Designing a minibinder against the Salmonella abony repressor of phase 1 flagellin gene

The target is the repressor of phase 1 flagellin gene from Salmonella abony.

Target sequence: MECMAVNDISYGREAEIWPRDYSMLARRVQFLRFNDIPVRLVSNNARIIIGYIAKFNPRENLILASDKPKGNKRIEVKLESLAILEELSGNDAFNLSLVPTDEFNLQQYTPSRRDYFSICNKCYKQGVGIKIYMKYGQVLTGKTTGVNACQVGVRTSNGNHMQVMFDWVSRITSSDYAE

Starting binder sequence: GLLSVFRLAIELLEEAGGGTEEFQQAVIDELEDFVDALRDVTIVVADELKRMIRNGNDDWEEFIRFAEEQFDMARRSAERHLREIYEEYLREQQ

Co-folded model of the target and the binder:
Amino acid sequence: MECMAVNDISYGREAEIWPRDYSMLARRVQFLRFNDIPVRLVSNNARIIIGYIAKFNPRENLILASDKPKGNKRIEVKLESLAILEELSGNDAFNLSLVPTDEFNLQQYTPSRRDYFSICNKCYKQGVGIKIYMKYGQVLTGKTTGVNACQVGVRTSNGNHMQVMFDWVSRITSSDYAE
Amino acid sequence: GLLSVFRLAIELLEEAGGGTEEFQQAVIDELEDFVDALRDVTIVVADELKRMIRNGNDDWEEFIRFAEEQFDMARRSAERHLREIYEEYLREQQ
């Protein structure tokens, strides 16, 4: 166990001690893959990739086919770089429901993944919405659909279901506001 | 079981009288994708069991249901794609 008092100036390093657990992601990915449901992925640098999940290595990456199921245009996304996986089922809007970044100051503090789990789980049990601030500046609002140590499932007001990876989150708060 | 994917592929090849080279290659490609899917499912299932053992979770019946559903999803996907390949072949033959 690493000493948290030495050179550890944020709860972000405590989160790095917590092992990555892609089990919740894997369940969702396999369902989407095998039902040819298209997805929108957002990388940790806000790059957006849209396509069908063609392959999934639960220890390393996703391979998307950007044109059609089983298509030849393939794009790799490393799981450690994945910030958001959004399902594009038939009731979806084409775009994420975004709140402008000017509502959030990214310089406050960086909670650990354990802190994110606690607030998401509390909000889930209370039926209260959450507001998620991504490290790259995007803001999301929605209701939790499930949570583990590494991620939270969120359904936005537009009806899209997404998985948000805590590694790329800078802040989570409860939200009484619609959106 | 998993044998049903191969049985279906054979049945569709027989119904097409072998079909075109394009049809045959599409069937081969789908069978290769199915093998890849099984490899990925096996890793997911094995990792879940390892996690349960490490955490002392002994709900073995729930694990078996989870594993069966994972393989069943892969099977259903492969069968659907094989049928889509055959339906496209039929459309091309009018």
């Amino acid at each position: 166990m690493e000493c948290m008092a030495v050179n550890d100036i944020s709860y972000g390093r405590e989160a790095e001690i917590w092992p990555r657990d892609y089990s919740m992601l894997a369940r969702r990915v396999q369902f989407l893959r095998f039902n040819d449901i298209p997805v929108r992925l957002v990388s940790n640098n806000a790059r957006i990739i849209i396509g069908y999940i063609a392959k999934f290595n639960p220890r390393e990456n996703l391979i998307l086919a950007s044109d059609k199921p089983k298509g030849n245009k393939r794009i790799e996304v490393k799981l450690e770089s994945l910030a958001i996986l959004e399902e594009l089922s038939g009731n979806d809007a084409f775009n994420l429901s975004l709140v402008p970044t000017d509502e959030f100051n990214l310089q406050q503090y960086t909670p650990s993944r354990r802190d994110y789990f606690s607030i998401c789980n509390k909000c889930y049990k209370q039926g209260v919405g959450i507001k998620i601030y991504m490290k790259y500046g995007q803001v999301l609002t929605g209701k939790t659909t499930g949570v583990n140590a590494c991620q939270v499932g969120v359904r936005t007001s537009n009806g899209n279901h997404m998985q948000v990876m805590f590694d790329w989150v800078s802040r989570i708060t409860s939200s009484d506001y619609a959106e | 079981g998993l044998l049903s994917v191969f049985r279906l592929a054979i049945e569709l090849l027989e119904e097409a009288g072998g079909g075109t080279e394009e049809f045959q290659q599409a069937v081969i490609d789908e069978l290769e994708d199915f093998v890849d899917a099984l490899r990925d499912v096996t890793i997911v299932v094995a990792d879940e069991l390892k996690r349960m053992i490490r955490n002392g979770n002994d709900d073995w019946e729930e694990f078996i249901r989870f594993a069966e559903e994972q393989f069943d999803m892969a099977r259903r996907s492969a069968e659907r794609h094989l049928r889509e390949i055959y339906e496209e072949y039929l459309r091309e033959q009018q």

Every structure and binding outcome here comes from computation, and none has been measured.

What does D40E+V44Y do to the starting binder? It is computed to be neutral, so the start remains the incumbent, the best design so far. On binder helix 2, the longer E40 keeps the salt bridge to target R33. Y44 still lies against target A26 but trades P58 for Q30, and binder E48 loses its salt bridge to target R27.

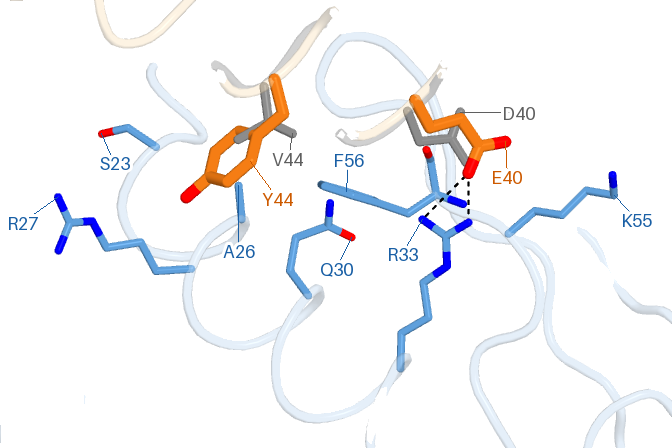
D40E+V44Y near target A26, Q30 and R33, with old side chains gray, new ones orange and target residues blue. In every panel, a dashed line is a polar contact in that particular model; the text goes by what most predictions agree on, which may be fewer bonds.

How does M73L fare on helix 3? This mutation is computed to be unfavorable and is dropped. Methionine touches target F31 and F34, whereas leucine reaches only F34, suggesting that a long, flexible side chain better spans this aromatic patch.

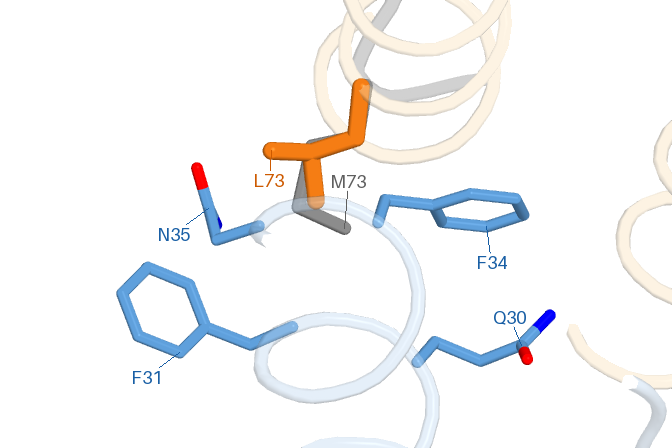
M73L beside target Q30, F31 and F34.

What happens with A37S+V41I+D47Y on helix 2? The mutant is computed to be favorable and becomes the incumbent. S37 and I41 rest against target F34, as their predecessors do. Position 47 gives up a salt bridge to target R59, but its tyrosine nestles among target Y22, S23, P58 and R59 and hydrogen bonds to the backbone of R20 and Y22. That broad contact is a plausible source of the gain, though the mutations arrive together.

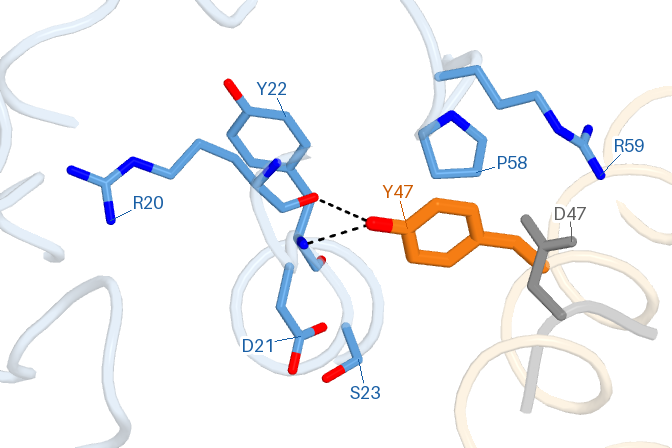
D47Y among target R20, Y22, S23, P58 and R59.

How does A46K+Y47D+E48Q compare? It is computed to be unfavorable, and the incumbent stands. D47 exchanges the tyrosine's contacts for a salt bridge to target R59 and sits near the like charge of target E16. K46 brings positive charge close to R59, where alanine has no lasting contact, and Q48 only grazes target R27, the glutamate's salt bridge partner. Any of these could contribute.

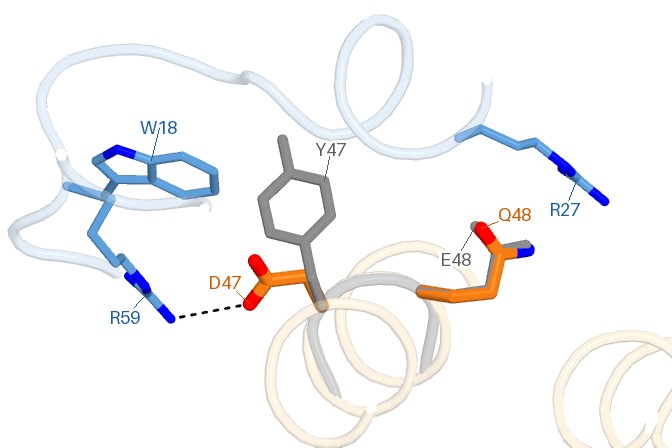
Y47D and E48Q near target W18, R27 and R59, with the old binder overlaid on the new pose.

And A46K+Y47D, with E48 left in place? This pair is computed to be probably unfavorable and is not kept. K46 again approaches the like charge of target R59, while D47 pairs with R59 but loses the ring's contacts. Keeping binder E48 does not appear to make up for these changes.

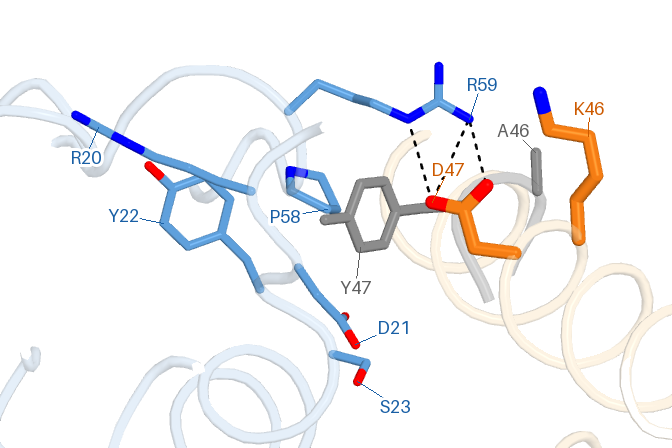
A46K+Y47D near target Y22, P58 and R59.

What comes of D40Q+R51L+F66W? The combination is computed to be unfavorable and is set aside. Uncharged Q40 gives up salt bridges to target R33 and K55, instead touching K55 and hydrogen bonding to the F56 backbone. L51 stays against target S23 but loses the hydrogen bond to it and the contact with D21. W66, like phenylalanine, lies against target R27. The lost polar interactions may explain the cost, but no single mutation can be blamed.

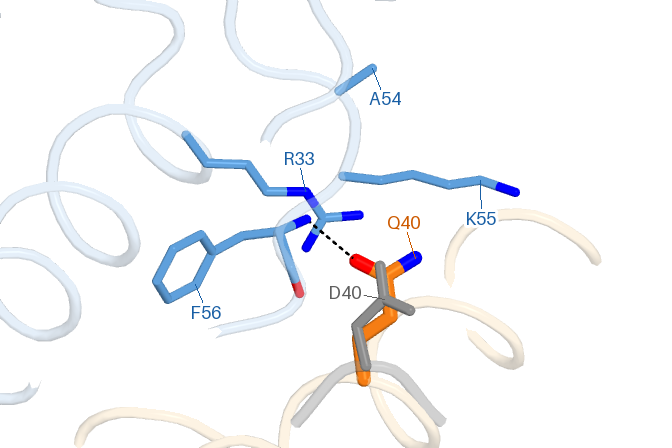
D40Q beside target R33, K55 and F56.

What if I41V+Y47D restores two starting residues? The result is computed to be unfavorable, so I41 and Y47 stay. Valine still meets target F34, whereas aspartate replaces the tyrosine's network with a salt bridge to target R59. Position 47 is therefore the likelier cause.

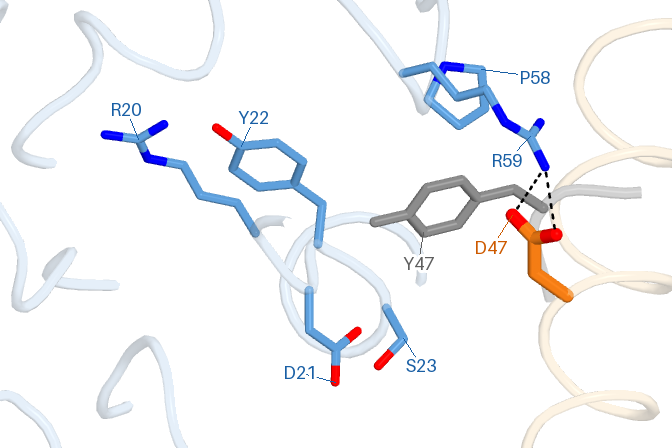
Y47D near target R20, Y22, P58 and R59.

Where does I41Y+Q70S lead? It is computed to be strongly unfavorable and is discarded. In the incumbent, I41 sits against target F34, and Q70 on helix 3 touches and hydrogen bonds to target Q30. The mutant cannot be placed reliably on the target, so its contacts are unknown. Tyrosine may be too bulky, or serine too short.

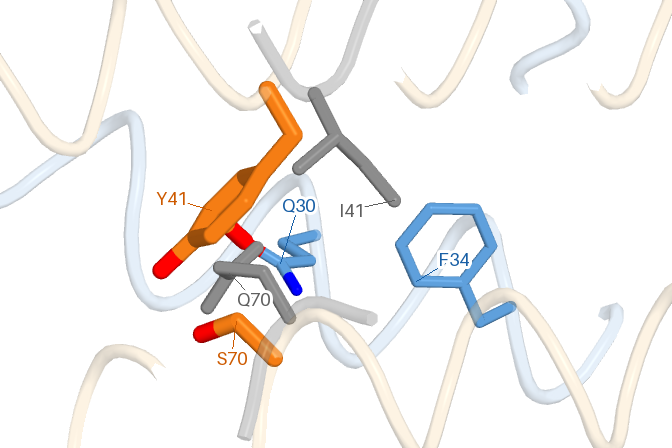
I41Y+Q70S with target Q30 and F34.

What is the effect of Y47D+F66D? This mutant is computed to be strongly unfavorable, leaving the incumbent in place. D47 forms a salt bridge with target R59, and D66 with target R27, each at the expense of an aromatic contact. Exposed charge pairs compete with water, which may be why they fail to replace the rings.

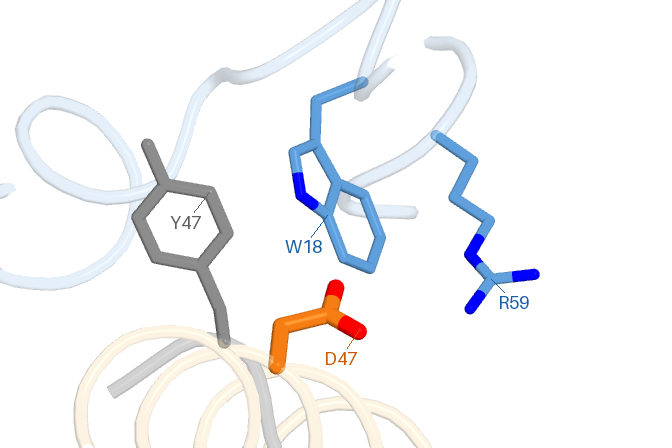
Y47D near target W18 and R59, with the old binder overlaid on the new pose.

What does Y47D do alone? It is computed to be unfavorable, so tyrosine stays. The salt bridge to target R59 returns, but the backbone hydrogen bonds to target R20 and Y22 vanish along with the ring's packing. This isolates the value of Y47 and suggests that F66D adds harm of its own in the previous mutant.

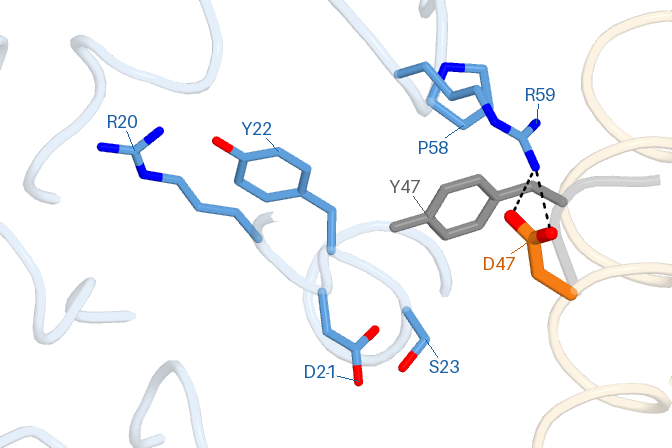
Y47D among target R20, Y22, S23, P58 and R59.

How about F66Y on helix 3? The mutation is computed to be favorable and joins the incumbent. Either ring lies against target R27. A hydroxyl may suit the polar surroundings of an arginine, but no new contact appears to explain the gain.

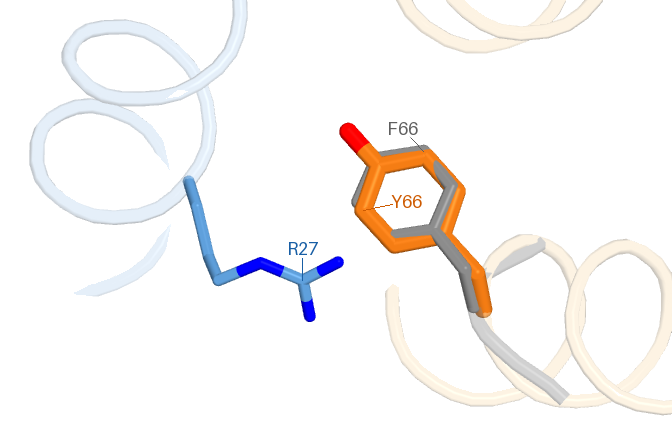
F66Y beside target R27.

What follows from Y47K? Lysine here is computed to be strongly unfavorable and is not adopted. It loses the ring's packing and the hydrogen bond to the target Y22 backbone, and puts a positive charge near target R59. The binder shifts, and its D40 loses a salt bridge to target K55. Repulsion on top of lost packing could explain why lysine costs more than aspartate.

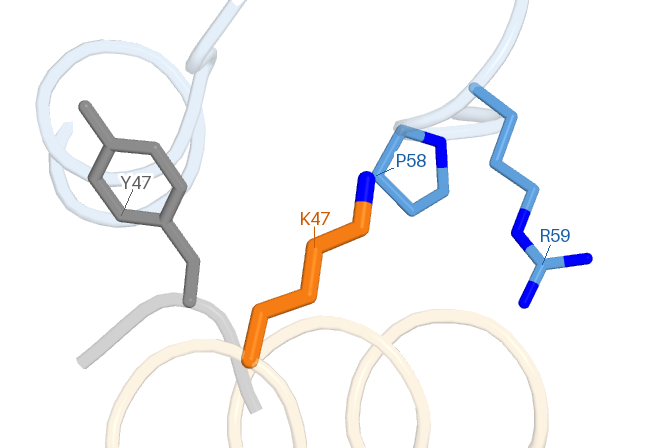
Y47K near target P58 and R59, with the old binder overlaid on the new pose.

What does E48Q do by itself? It is computed to be neutral, and the incumbent keeps E48. Glutamate and glutamine each only brush target S23 in this comparison, so the charge at binder position 48 seems dispensable.

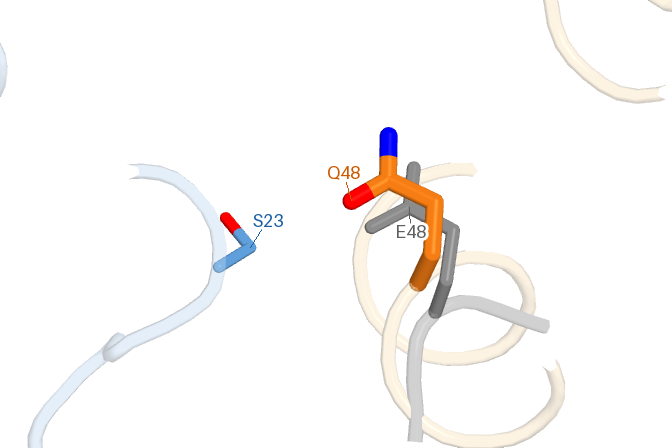
E48Q beside target S23.

How does K50E+S77H fare? The pair is computed to be slightly favorable and is carried forward. On helix 2, E50 turns a like-charge encounter with target R59 into a salt bridge. On helix 3, H77 stays against target F34 but swaps serine's hydrogen bond to that residue's backbone for one to target D36. Either mutation could supply the small gain.

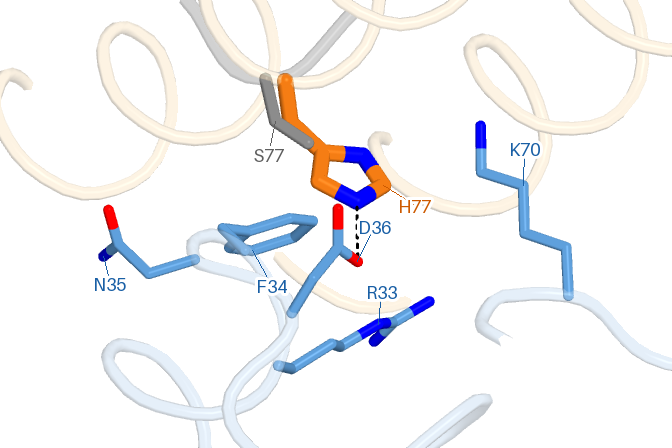
S77H near target F34, N35 and D36.

What happens under I41V+Y47D+H77S? These reversions are computed to be unfavorable, and the incumbent holds. V41 still touches target F34, and S77 returns its hydrogen bond from target D36 to the F34 backbone. D47 contacts target P58 and pairs with R59 but lets go of R20, Y22 and S23. Since Y47D is costly alone, it probably accounts for much of the loss.

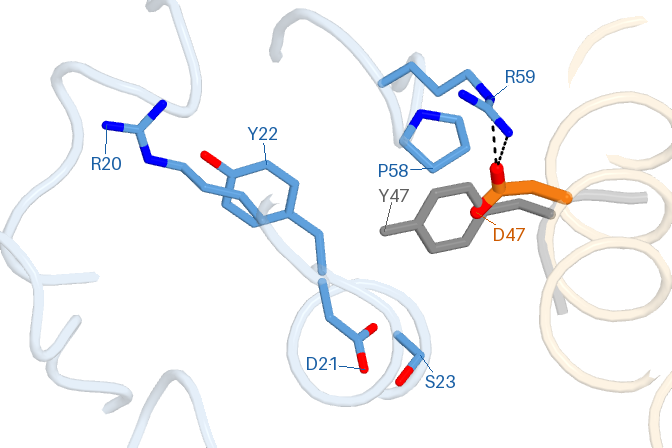
Y47D beside target Y22, S23, P58 and R59.

And M73N? It is computed to be unfavorable, so methionine remains. The shorter, polar asparagine keeps target F34 but loses Q30 and F31. As with leucine, the likely problem is insufficient reach across this stretch of target helix.

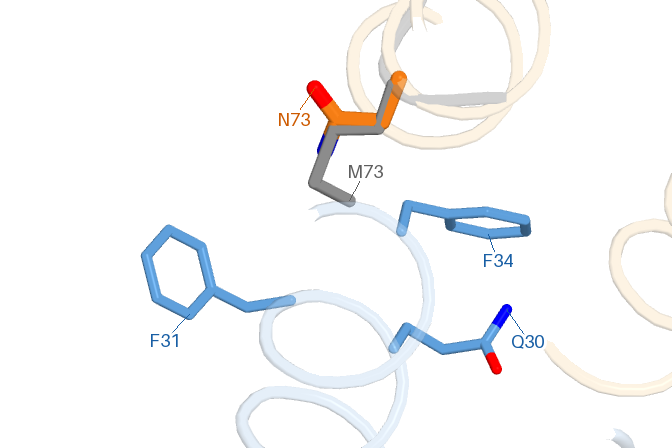
M73N near target Q30, F31 and F34.

What does A74W+H81Q bring on helix 3? Together they are computed to be unfavorable, and neither is kept. W74 still meets target F34, and Q81 preserves histidine's hydrogen bond to target D36 and contact with target K70. Elsewhere, binder S37 leaves target F34 and binder D36 loses its salt bridge to target K55. The large tryptophan may disturb the neighboring helix's fit, though its effect is not isolated.

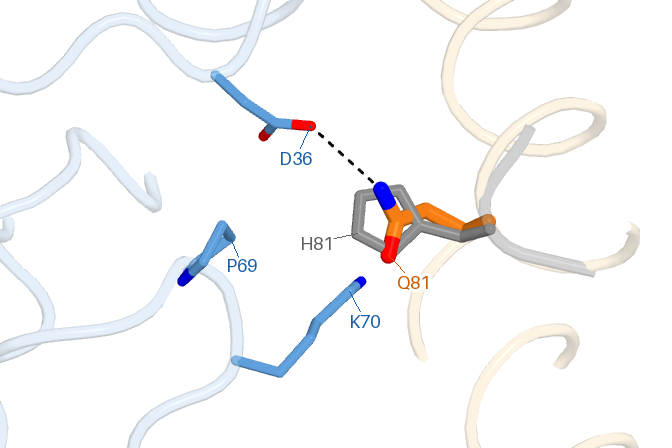
H81Q beside target D36, P69 and K70.

How does I43Q compare on helix 2? The change is computed to be neutral, and I43 stays. Isoleucine rests on target P58, whereas glutamine only skims F56, N57 and P58. Binder D36 and D40 lose salt bridges to target K55, while D40 gains a hydrogen bond to the target F56 backbone and binder R54 meets target P19, perhaps offsetting the losses.

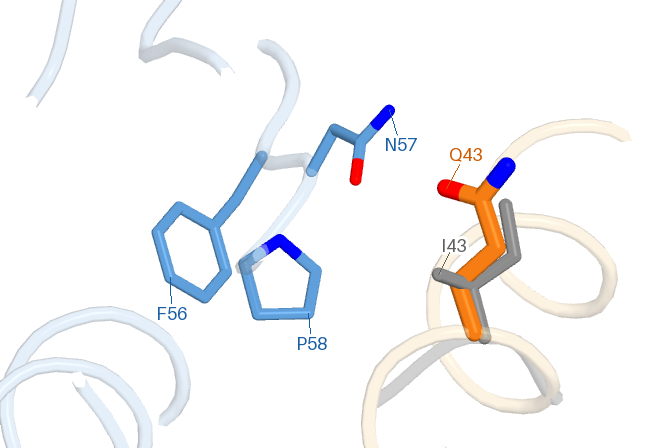
I43Q near target F56, N57 and P58.

What comes of I41Y+Y47F? The mutant is computed to be strongly unfavorable and is dropped. F47 retains contact with target Y22, S23, P58 and R59 but, lacking a hydroxyl, loses the backbone hydrogen bonds. Y41 leaves target F34 and finds no stable partner. Both mutants containing I41Y fare very poorly, which casts suspicion on a large ring there without separating it from its companion mutations.

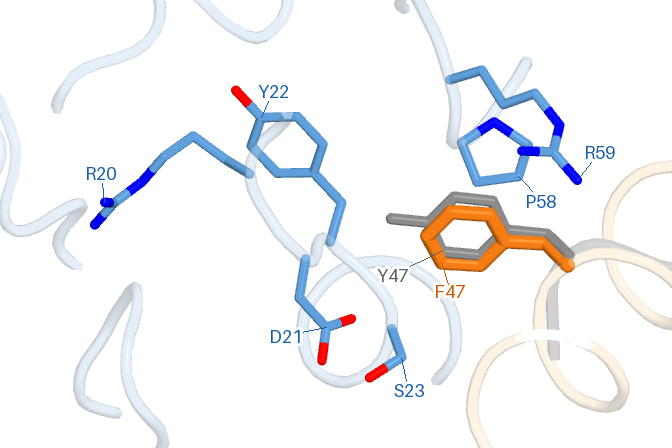
Y47F among target R20, Y22, S23, P58 and R59.

Which design is best overall? It carries A37S+V41I+D47Y+K50E+F66Y+S77H and is computed to be far more favorable than the start, with a confidently predicted interface.

Final binder sequence: GLLSVFRLAIELLEEAGGGTEEFQQAVIDELEDFVDSLRDITIVVAYELERMIRNGNDDWEEFIRYAEEQFDMARRHAERHLREIYEEYLREQQ

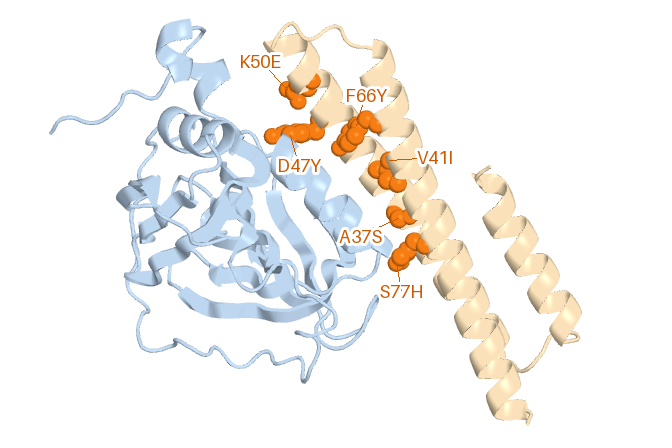
The whole final complex, with the target pale blue, the binder pale orange and side chains that differ from the start as orange spheres.

What does this target want from a binder? The predictions favor tyrosine at binder position 47, where the ring lies between the target loops bearing Y22 and P58 and the hydroxyl can bond to backbone. They also favor tyrosine at 66 against target R27, and a long, nonpolar methionine at 73 across target Q30, F31 and F34. Around target F34, the best model has small residues at binder positions 37 and 74 and isoleucine at 41, while binder V44 touches target Q30, F56 and P58.

The favored polar pairings, supported only by combined mutations, are binder D40 with target R33 and K55, binder E50 with target R59, binder Q70 with target Q30, and binder H77 and H81 with target D36. Binder positions 43 and 48 appear to tolerate glutamine. For predicted binding, avoid aspartate or lysine at 47, aspartate at 66 and shorter side chains at 73, and be wary of bulky rings at 41 or 74 and positive charge near target R59.